# Editing an antibody against a PTS EIIA domain

The starting design was an antibody Fv set against a helix of its target, a PTS EIIA type-2 domain-containing protein from Spirochaetota. Every structure and outcome here came from computation, with nothing measured in a lab.

Target: MNLRTVLTPETVELHLKGTTKEQIIDEMLEILIKAGKVTDKAAALECVLDRERKMSTGMKHGIAIPHGKTDTVSDLVACIGISDNPVDFDSLDQEPCRIFIMTLSPVNKTGPHLQFLAEVSLLFKSADKRQEILKTNDKAEVIRILTE

Starting design: VH: DVQLQESGPSLVKPSQTLSLTCSVTGDSVEDDIWSWIRKFPGNRLEYMGFVFLRDIIFYNPSLKSRISITRDTSKNQYYLDLNSVTTEDTATYYCANLNRAYWGQGTLVTVSA VL: DIVLTQSPATLSVTPGNSVSLSCRASQSIDSELHWYQQKSHESPRLLIKYASTLVSGIPSRFSGSGSGTDFTLSINSVETEDFGMYFCQQSFGKHRTFGGGTKLEIK

Backbone model:
Amino acid sequence: MNLRTVLTPETVELHLKGTTKEQIIDEMLEILIKAGKVTDKAAALECVLDRERKMSTGMKHGIAIPHGKTDTVSDLVACIGISDNPVDFDSLDQEPCRIFIMTLSPVNKTGPHLQFLAEVSLLFKSADKRQEILKTNDKAEVIRILTE
Amino acid sequence: DVQLQESGPSLVKPSQTLSLTCSVTGDSVEDDIWSWIRKFPGNRLEYMGFVFLRDIIFYNPSLKSRISITRDTSKNQYYLDLNSVTTEDTATYYCANLNRAYWGQGTLVTVSA
Amino acid sequence: DIVLTQSPATLSVTPGNSVSLSCRASQSIDSELHWYQQKSHESPRLLIKYASTLVSGIPSRFSGSGSGTDFTLSINSVETEDFGMYFCQQSFGKHRTFGGGTKLEIK
Repeated sequence: MNLRTVLTPETVELHLKGTTKEQIIDEMLEILIKAGKVTDKAAALECVLDRERKMSTGMKHGIAIPHGKTDTVSDLVACIGISDNPVDFDSLDQEPCRIFIMTLSPVNKTGPHLQFLAEVSLLFKSADKRQEILKTNDKAEVIRILTE
Repeated sequence: DVQLQESGPSLVKPSQTLSLTCSVTGDSVEDDIWSWIRKFPGNRLEYMGFVFLRDIIFYNPSLKSRISITRDTSKNQYYLDLNSVTTEDTATYYCANLNRAYWGQGTLVTVSA
Repeated sequence: DIVLTQSPATLSVTPGNSVSLSCRASQSIDSELHWYQQKSHESPRLLIKYASTLVSGIPSRFSGSGSGTDFTLSINSVETEDFGMYFCQQSFGKHRTFGGGTKLEIK
């Protein structure tokens, strides 16, 4: 799955307001709803929260990747959110998170979902890309940083 | 310049645990999907499993009671443990990153009394 | 589990001729099908990814086609270096299964 085919400026939010994990997940789903990618918020919220309860998706360096599987989407959908405030996500390095990438996929398309998560994780190894994303005020620039 | 290198015993006795190490240079084991695959005599390939982010793990159901895949990011290595081996586990074992098409050279492990 | 069935099991060909190798999936896997070559004493080498995308550095005589359940690897004008095993492999599920292989050998 190509990042440029999944992400558009409509799936980017630069100013998440949530202060808790659950609030961030709720706001991220609203991005997908507003972009027309998700229609059943309750099903999507349940699957993401269920996945998060098994093991936190907070990674290193202020990144979290909340995700879930639901047959209420027909293909992989994703969004990016940047939080105004650091949010505790029980991360691997115990640092709060500011950059969030949420994905939802049909239950039977696990391979492409994992591949997308792997690509995103590799891109966020770059400290320069993380810093550029945190500084930008342009949704299209976020996508450019990740796809170049 | 990513290189994967398998290491471990070439001979293991039945009922013992087969333990292999994959040493990775040129990339980090914490940020991608890292797999174990084996090739049996007769040229059949079997996908064994992977380790991924925050302990997202898959084990082939035919092996799930016997297999463990773990990693050590400080050494940039990941590991295969296969318990209670039999002669049917004789194979060439590969570590691989399938997303980037990187494979180790493979190591032949013989299970014999 | 997604089963990949390759046919034929063995294919004998005179260098210079063209061949096609078949891989059939037990369910639709969209285009999540990849082709590998493995020569004796070597690790698998990726030839085609996502059914039809030629990997950089692989000769253009290799091509892939298909989607859903039926996939084909084609080799135009087989060269002596092309003899060996060919495997299909799918990435649609977590269990990234391989096909049983096709041995390409000199006629």

HC and LC mark the antibody's heavy and light chains, and numbering runs sequentially along each chain.

HC I33, F50 and F52 covered a hydrophobic stripe on the helix, made of target L114, L117 and A118. HC L53 and R54 reached toward the loop around target M59, while LC F92 lay along the start of the helix. At the rim, HC D27, HC E30 and LC D30 formed salt bridges with target K125, K60 and K109, respectively.

## HC F52->M and HC R100->V

HC F52 spanned target L114, L117 and A118, while HC R100 only grazed target L122. Changing them to methionine and valine was computed to be neutral, so the starting design stayed.

Methionine lost target L117, and valine settled against target L122. A loss in one place may have offset a gain in the other.

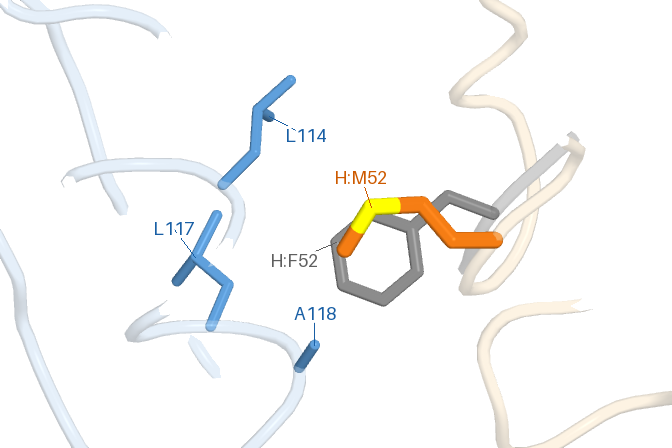
HC F52->M beside target L114, L117 and A118, with the old side chain gray, the new one orange and target residues blue. In every panel, a dashed line is a polar contact in that particular model; the text goes by what most predictions agree on, which may be fewer bonds.

## LC E32->Q and LC S91->A

LC E32 rested on target P112, and LC S91 brushed target G111 and P112. The calculation was indifferent to this pair of edits, and neither was kept.

Glutamine and alanine made the same contacts, suggesting that the charge and the hydroxyl contributed little at this stage.

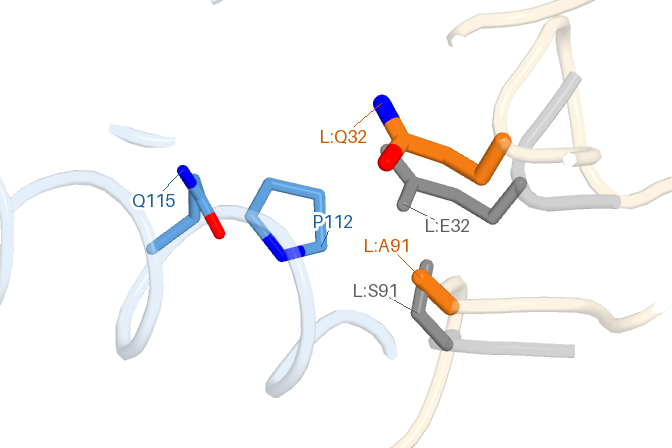
LC E32->Q and LC S91->A near target P112 and Q115.

## HC N99->L and LC F92->I

HC N99 touched target Q115. LC F92 leaned on target N108 and K109, with a backbone hydrogen bond to G111. The variant was favored by the calculation and became the best design so far.

HC L99 still touched target Q115. LC I92 now met target K109 and P112, and its backbone bonded to both T110 and G111. LC Y50 also reached target M1. The smaller, branched isoleucine may have seated its loop more closely, though this variant did not separate the two edits.

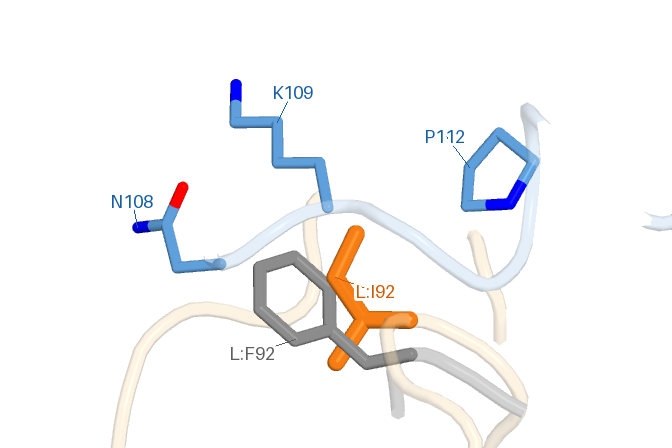
LC F92->I with target N108, K109 and P112.

## HC F52->Y and LC E32->G

These edits added a hydroxyl to the ring covering target L114, L117 and A118, and removed the side chain resting on target P112. They were strongly disfavored by the calculation and were dropped.

The complex could not be modelled reliably, leaving no contacts to interpret. A buried hydroxyl and a loop loosened by glycine are both possible causes.

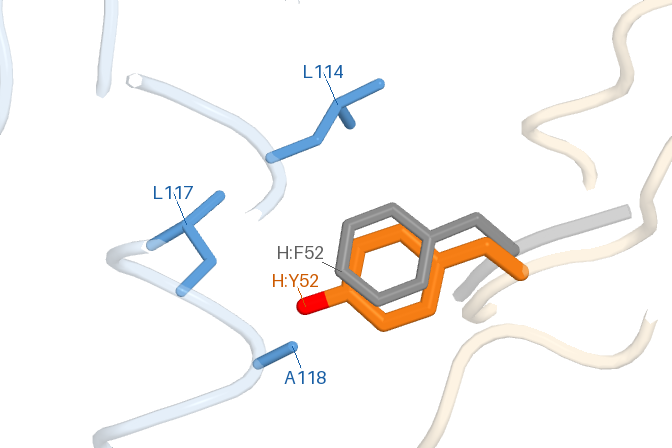
HC F52->Y with target L114, L117 and A118.

## HC D55->G and LC K94->E

HC D55 lay against target M55. LC K94 touched target T110 and L114, with its positive charge near target K69. The pair was expected to enhance affinity, and both edits were carried forward.

LC E94 formed a salt bridge with target K69 and a backbone hydrogen bond to T110. HC G55 made little contact, but neighboring HC I56 gained target H67. Turning repulsion into attraction is an appealing explanation, although the glycine may also have helped.

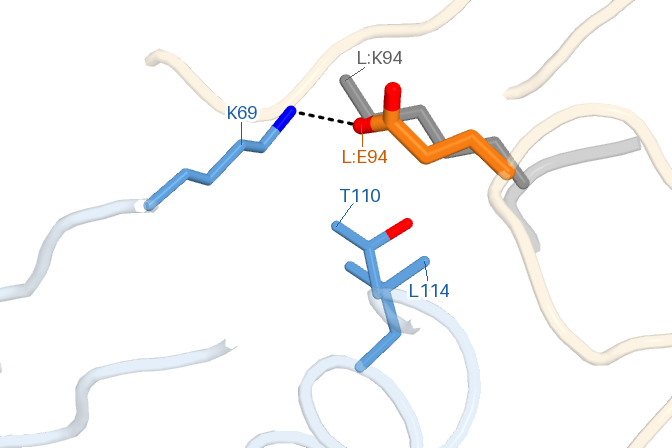
LC K94->E near target K69, T110 and L114.

## HC L99->N and LC R96->Y

HC L99, which sat on target Q115, went back to asparagine, while tyrosine replaced LC R96 at the fringe of target G111 and L114. Predicted affinity was essentially unchanged, and the best design so far stood.

Both new residues only skimmed the target. That the leucine could be reverted hints that LC I92 mattered more in the earlier gain, unless the tyrosine masked a loss.

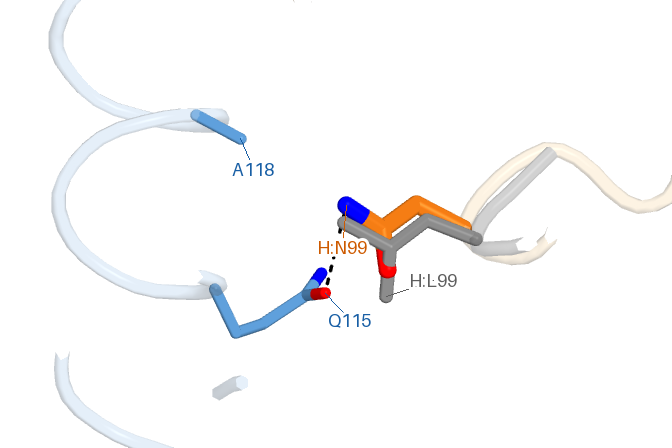
HC L99->N beside target Q115 and A118.

## HC D31->Y and LC G93->S

HC D31 contacted target K125, and LC G93 lightly touched target T110 and G111. The edits were computed to be favorable, giving a new best design so far.

HC Y31 lay against target F124 and K125 and made a backbone hydrogen bond to S121. HC L53 also reached target F124, and HC R100 gained a salt bridge with target E119. LC S93 remained peripheral. The ring plausibly extended hydrophobic coverage along the helix, but an effect of serine on loop shape cannot be excluded.

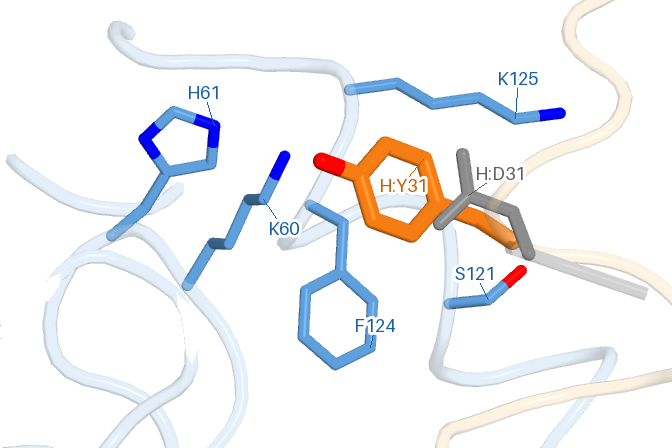
HC D31->Y among target K60, H61, S121, F124 and K125.

## HC L53->W and LC E94->N

HC L53 nestled among target M59, I65 and F124, while LC E94 paired with target K69 and touched L114. This variant was expected to reduce affinity and was set aside.

Tryptophan spread over more of the target loop, including T57 and G58, but both it and HC Y31 lost target F124. Asparagine met target T110 and gave up the salt bridge. Either loss could have outweighed the added contacts.

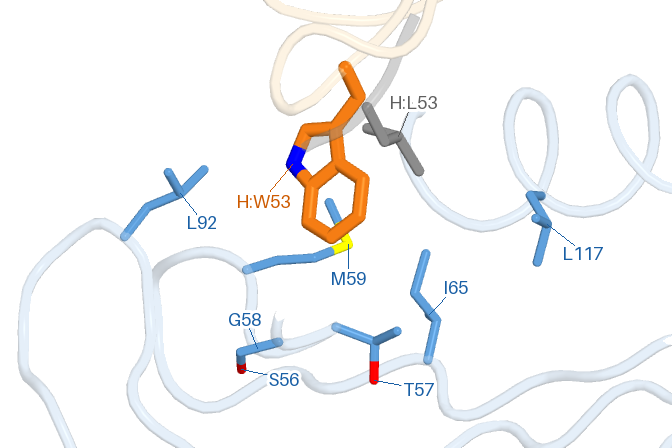
HC L53->W with target S56, T57, G58, M59, I65, L92 and L117.

## HC F50->Y and LC I92->P

HC F50 pressed on target L114, and LC I92 on target K109 and P112. Tyrosine and proline together were computed to be highly unfavorable, so neither stayed.

Tyrosine retained target L114. Proline kept backbone hydrogen bonding in the model but lost the side-chain packing, and LC E32 and S91 lost hydrogen bonds to target Q115. Proline's rigidity may have distorted the loop, or the new hydroxyl may have suited the hydrophobic stripe poorly.

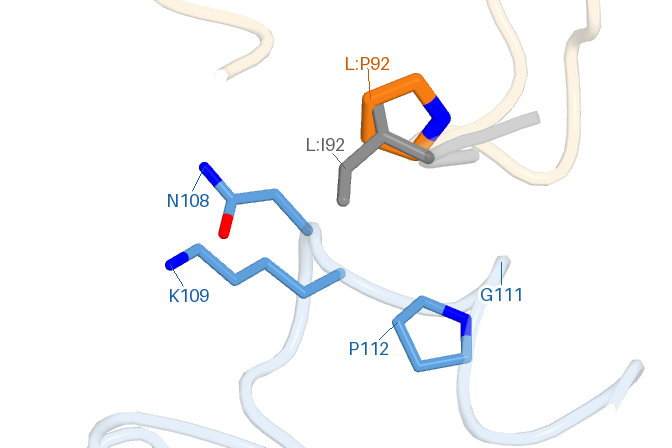
LC I92->P near target N108, K109, G111 and P112.

## LC I92->T and LC E94->N

Small polar residues replaced the isoleucine on target K109 and P112 and the glutamate paired with target K69. The calculation disfavored the variant, and it was discarded.

Threonine preserved the backbone bonds without the packing. Asparagine hydrogen-bonded to target T110, but the salt bridge disappeared, as did bonds from LC E32 and S91 to target Q115. Both variants carrying LC N94 fell behind, consistent with a useful negative charge here, though each included another edit.

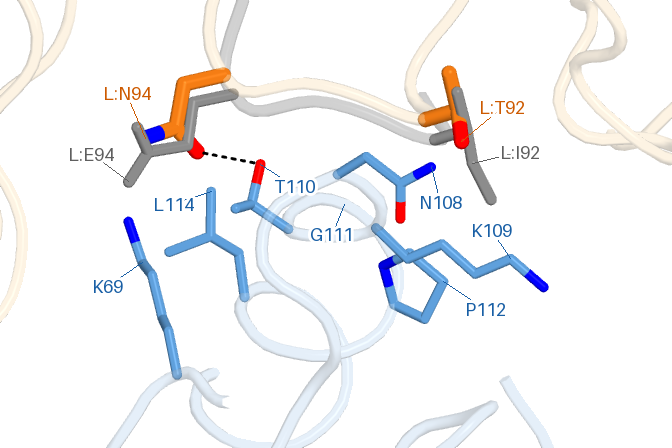
LC I92->T and LC E94->N with target K69, N108 through P112, and L114.

## HC L53->I and LC I92->Y

HC L53 bridged target M59, I65 and F124, and LC I92 covered target K109 and P112. These replacements were expected to reduce affinity and were not adopted.

Of those side-chain partners, HC I53 kept only target M59, and LC Y92 only target K109. HC R100 also lost its salt bridge. Shape seems to have mattered beyond hydrophobicity, since even an isomer of leucine reached less of the target.

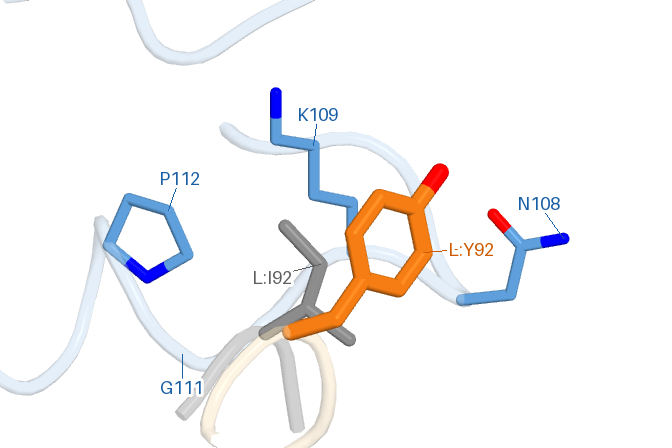
LC I92->Y beside target N108, K109, G111 and P112.

## HC I56->L and LC S91->L

HC I56 touched target H67, while LC S91 hydrogen-bonded to target Q115 through backbone and side chain. The two leucines made no appreciable computed difference, leaving the best design so far in place.

HC L56 made only glancing contacts. LC L91 kept the backbone bond, and LC R96 gained a hydrogen bond to target Q115, perhaps making up for the missing hydroxyl.

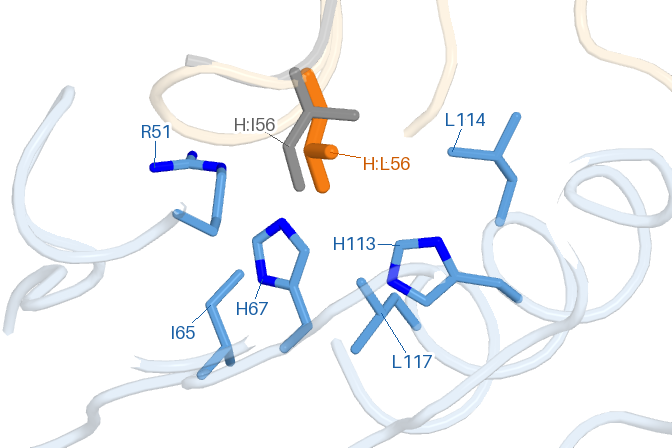
HC I56->L among target R51, I65, H67, H113, L114 and L117.

## HC Y31->Q and HC F52->A

These edits removed two rings, one against target F124 and K125, the other across target L114, L117 and A118. The result was computed to be unfavorable, so both rings stayed.

Glutamine held only target K125, and alanine only target L114. HC L53 picked up target L117 and A118 but left F124. Thinner coverage of the helix probably explains the decline.

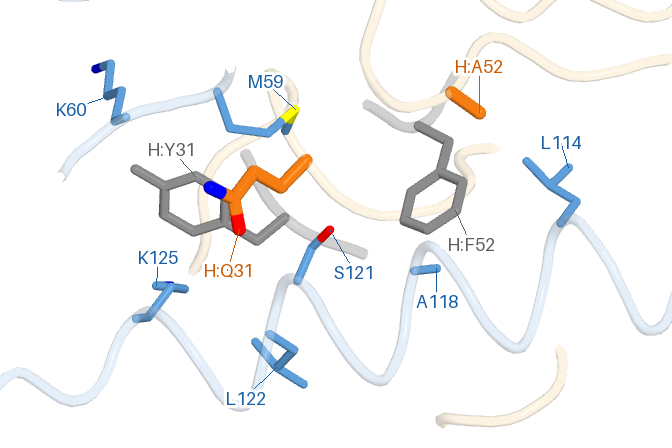
HC Y31->Q and HC F52->A with target M59, K60, L114, A118, S121, L122 and K125.

## HC L53->M and LC I92->K

Methionine replaced the leucine among target M59, I65 and F124, and lysine replaced the isoleucine on target K109 and P112. The pair was expected to reduce affinity sharply and was rejected.

Methionine reached only target M59. Lysine lost target P112 and brought a positive charge beside target K109, while LC hydrogen bonds to target Q115 broke. Repulsion likely compounded the poorer packing.

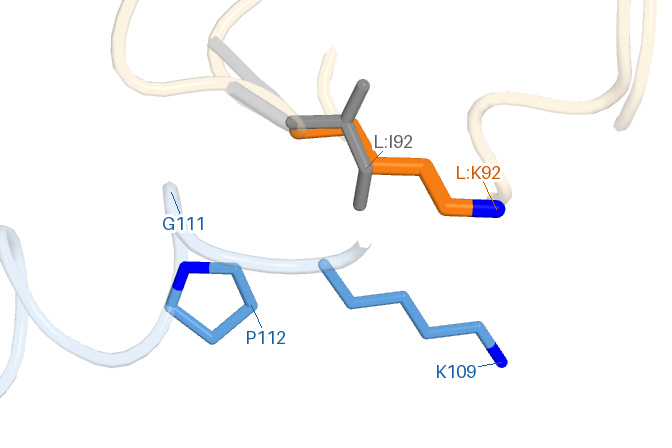
LC I92->K near target K109, G111 and P112.

## What this target wants from a binder

The best design overall carried HC D31->Y, D55->G and N99->L with LC F92->I, G93->S and K94->E. The calculation strongly favored it over the start and modelled its interface with confidence.

Final design: VH: DVQLQESGPSLVKPSQTLSLTCSVTGDSVEYDIWSWIRKFPGNRLEYMGFVFLRGIIFYNPSLKSRISITRDTSKNQYYLDLNSVTTEDTATYYCANLLRAYWGQGTLVTVSA VL: DIVLTQSPATLSVTPGNSVSLSCRASQSIDSELHWYQQKSHESPRLLIKYASTLVSGIPSRFSGSGSGTDFTLSINSVETEDFGMYFCQQSISEHRTFGGGTKLEIK

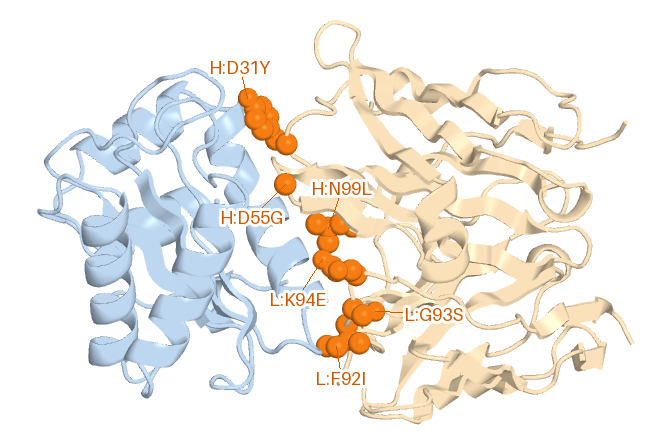
The final complex, with the target pale blue, the binder pale orange and side chains that differ from the start as orange spheres.

The predictions favor broad hydrophobic coverage of the target helix from L114 to F124, using isoleucine at HC 33, phenylalanines at HC 50 and 52, and tyrosine at HC 31. Leucine at HC 53 links that surface to target M59 and I65. At LC 92, they favor a branched hydrophobic residue that touches target K109 and P112 while its backbone bonds to T110 and G111.

Around this core, the favored pattern places acidic residues opposite target lysines, notably LC E94 opposite K69, and keeps hydrogen bonds to target Q115. HC 56, HC 99 and LC 91 appear more tolerant.

Because edits came in pairs, individual preferences remain inferences. Still, the predictions argue against positive charge near target K69 or K109, against proline, polar or bulky residues at LC 92, against giving up contact with target F124, and against combining HC F52->Y with LC E32->G.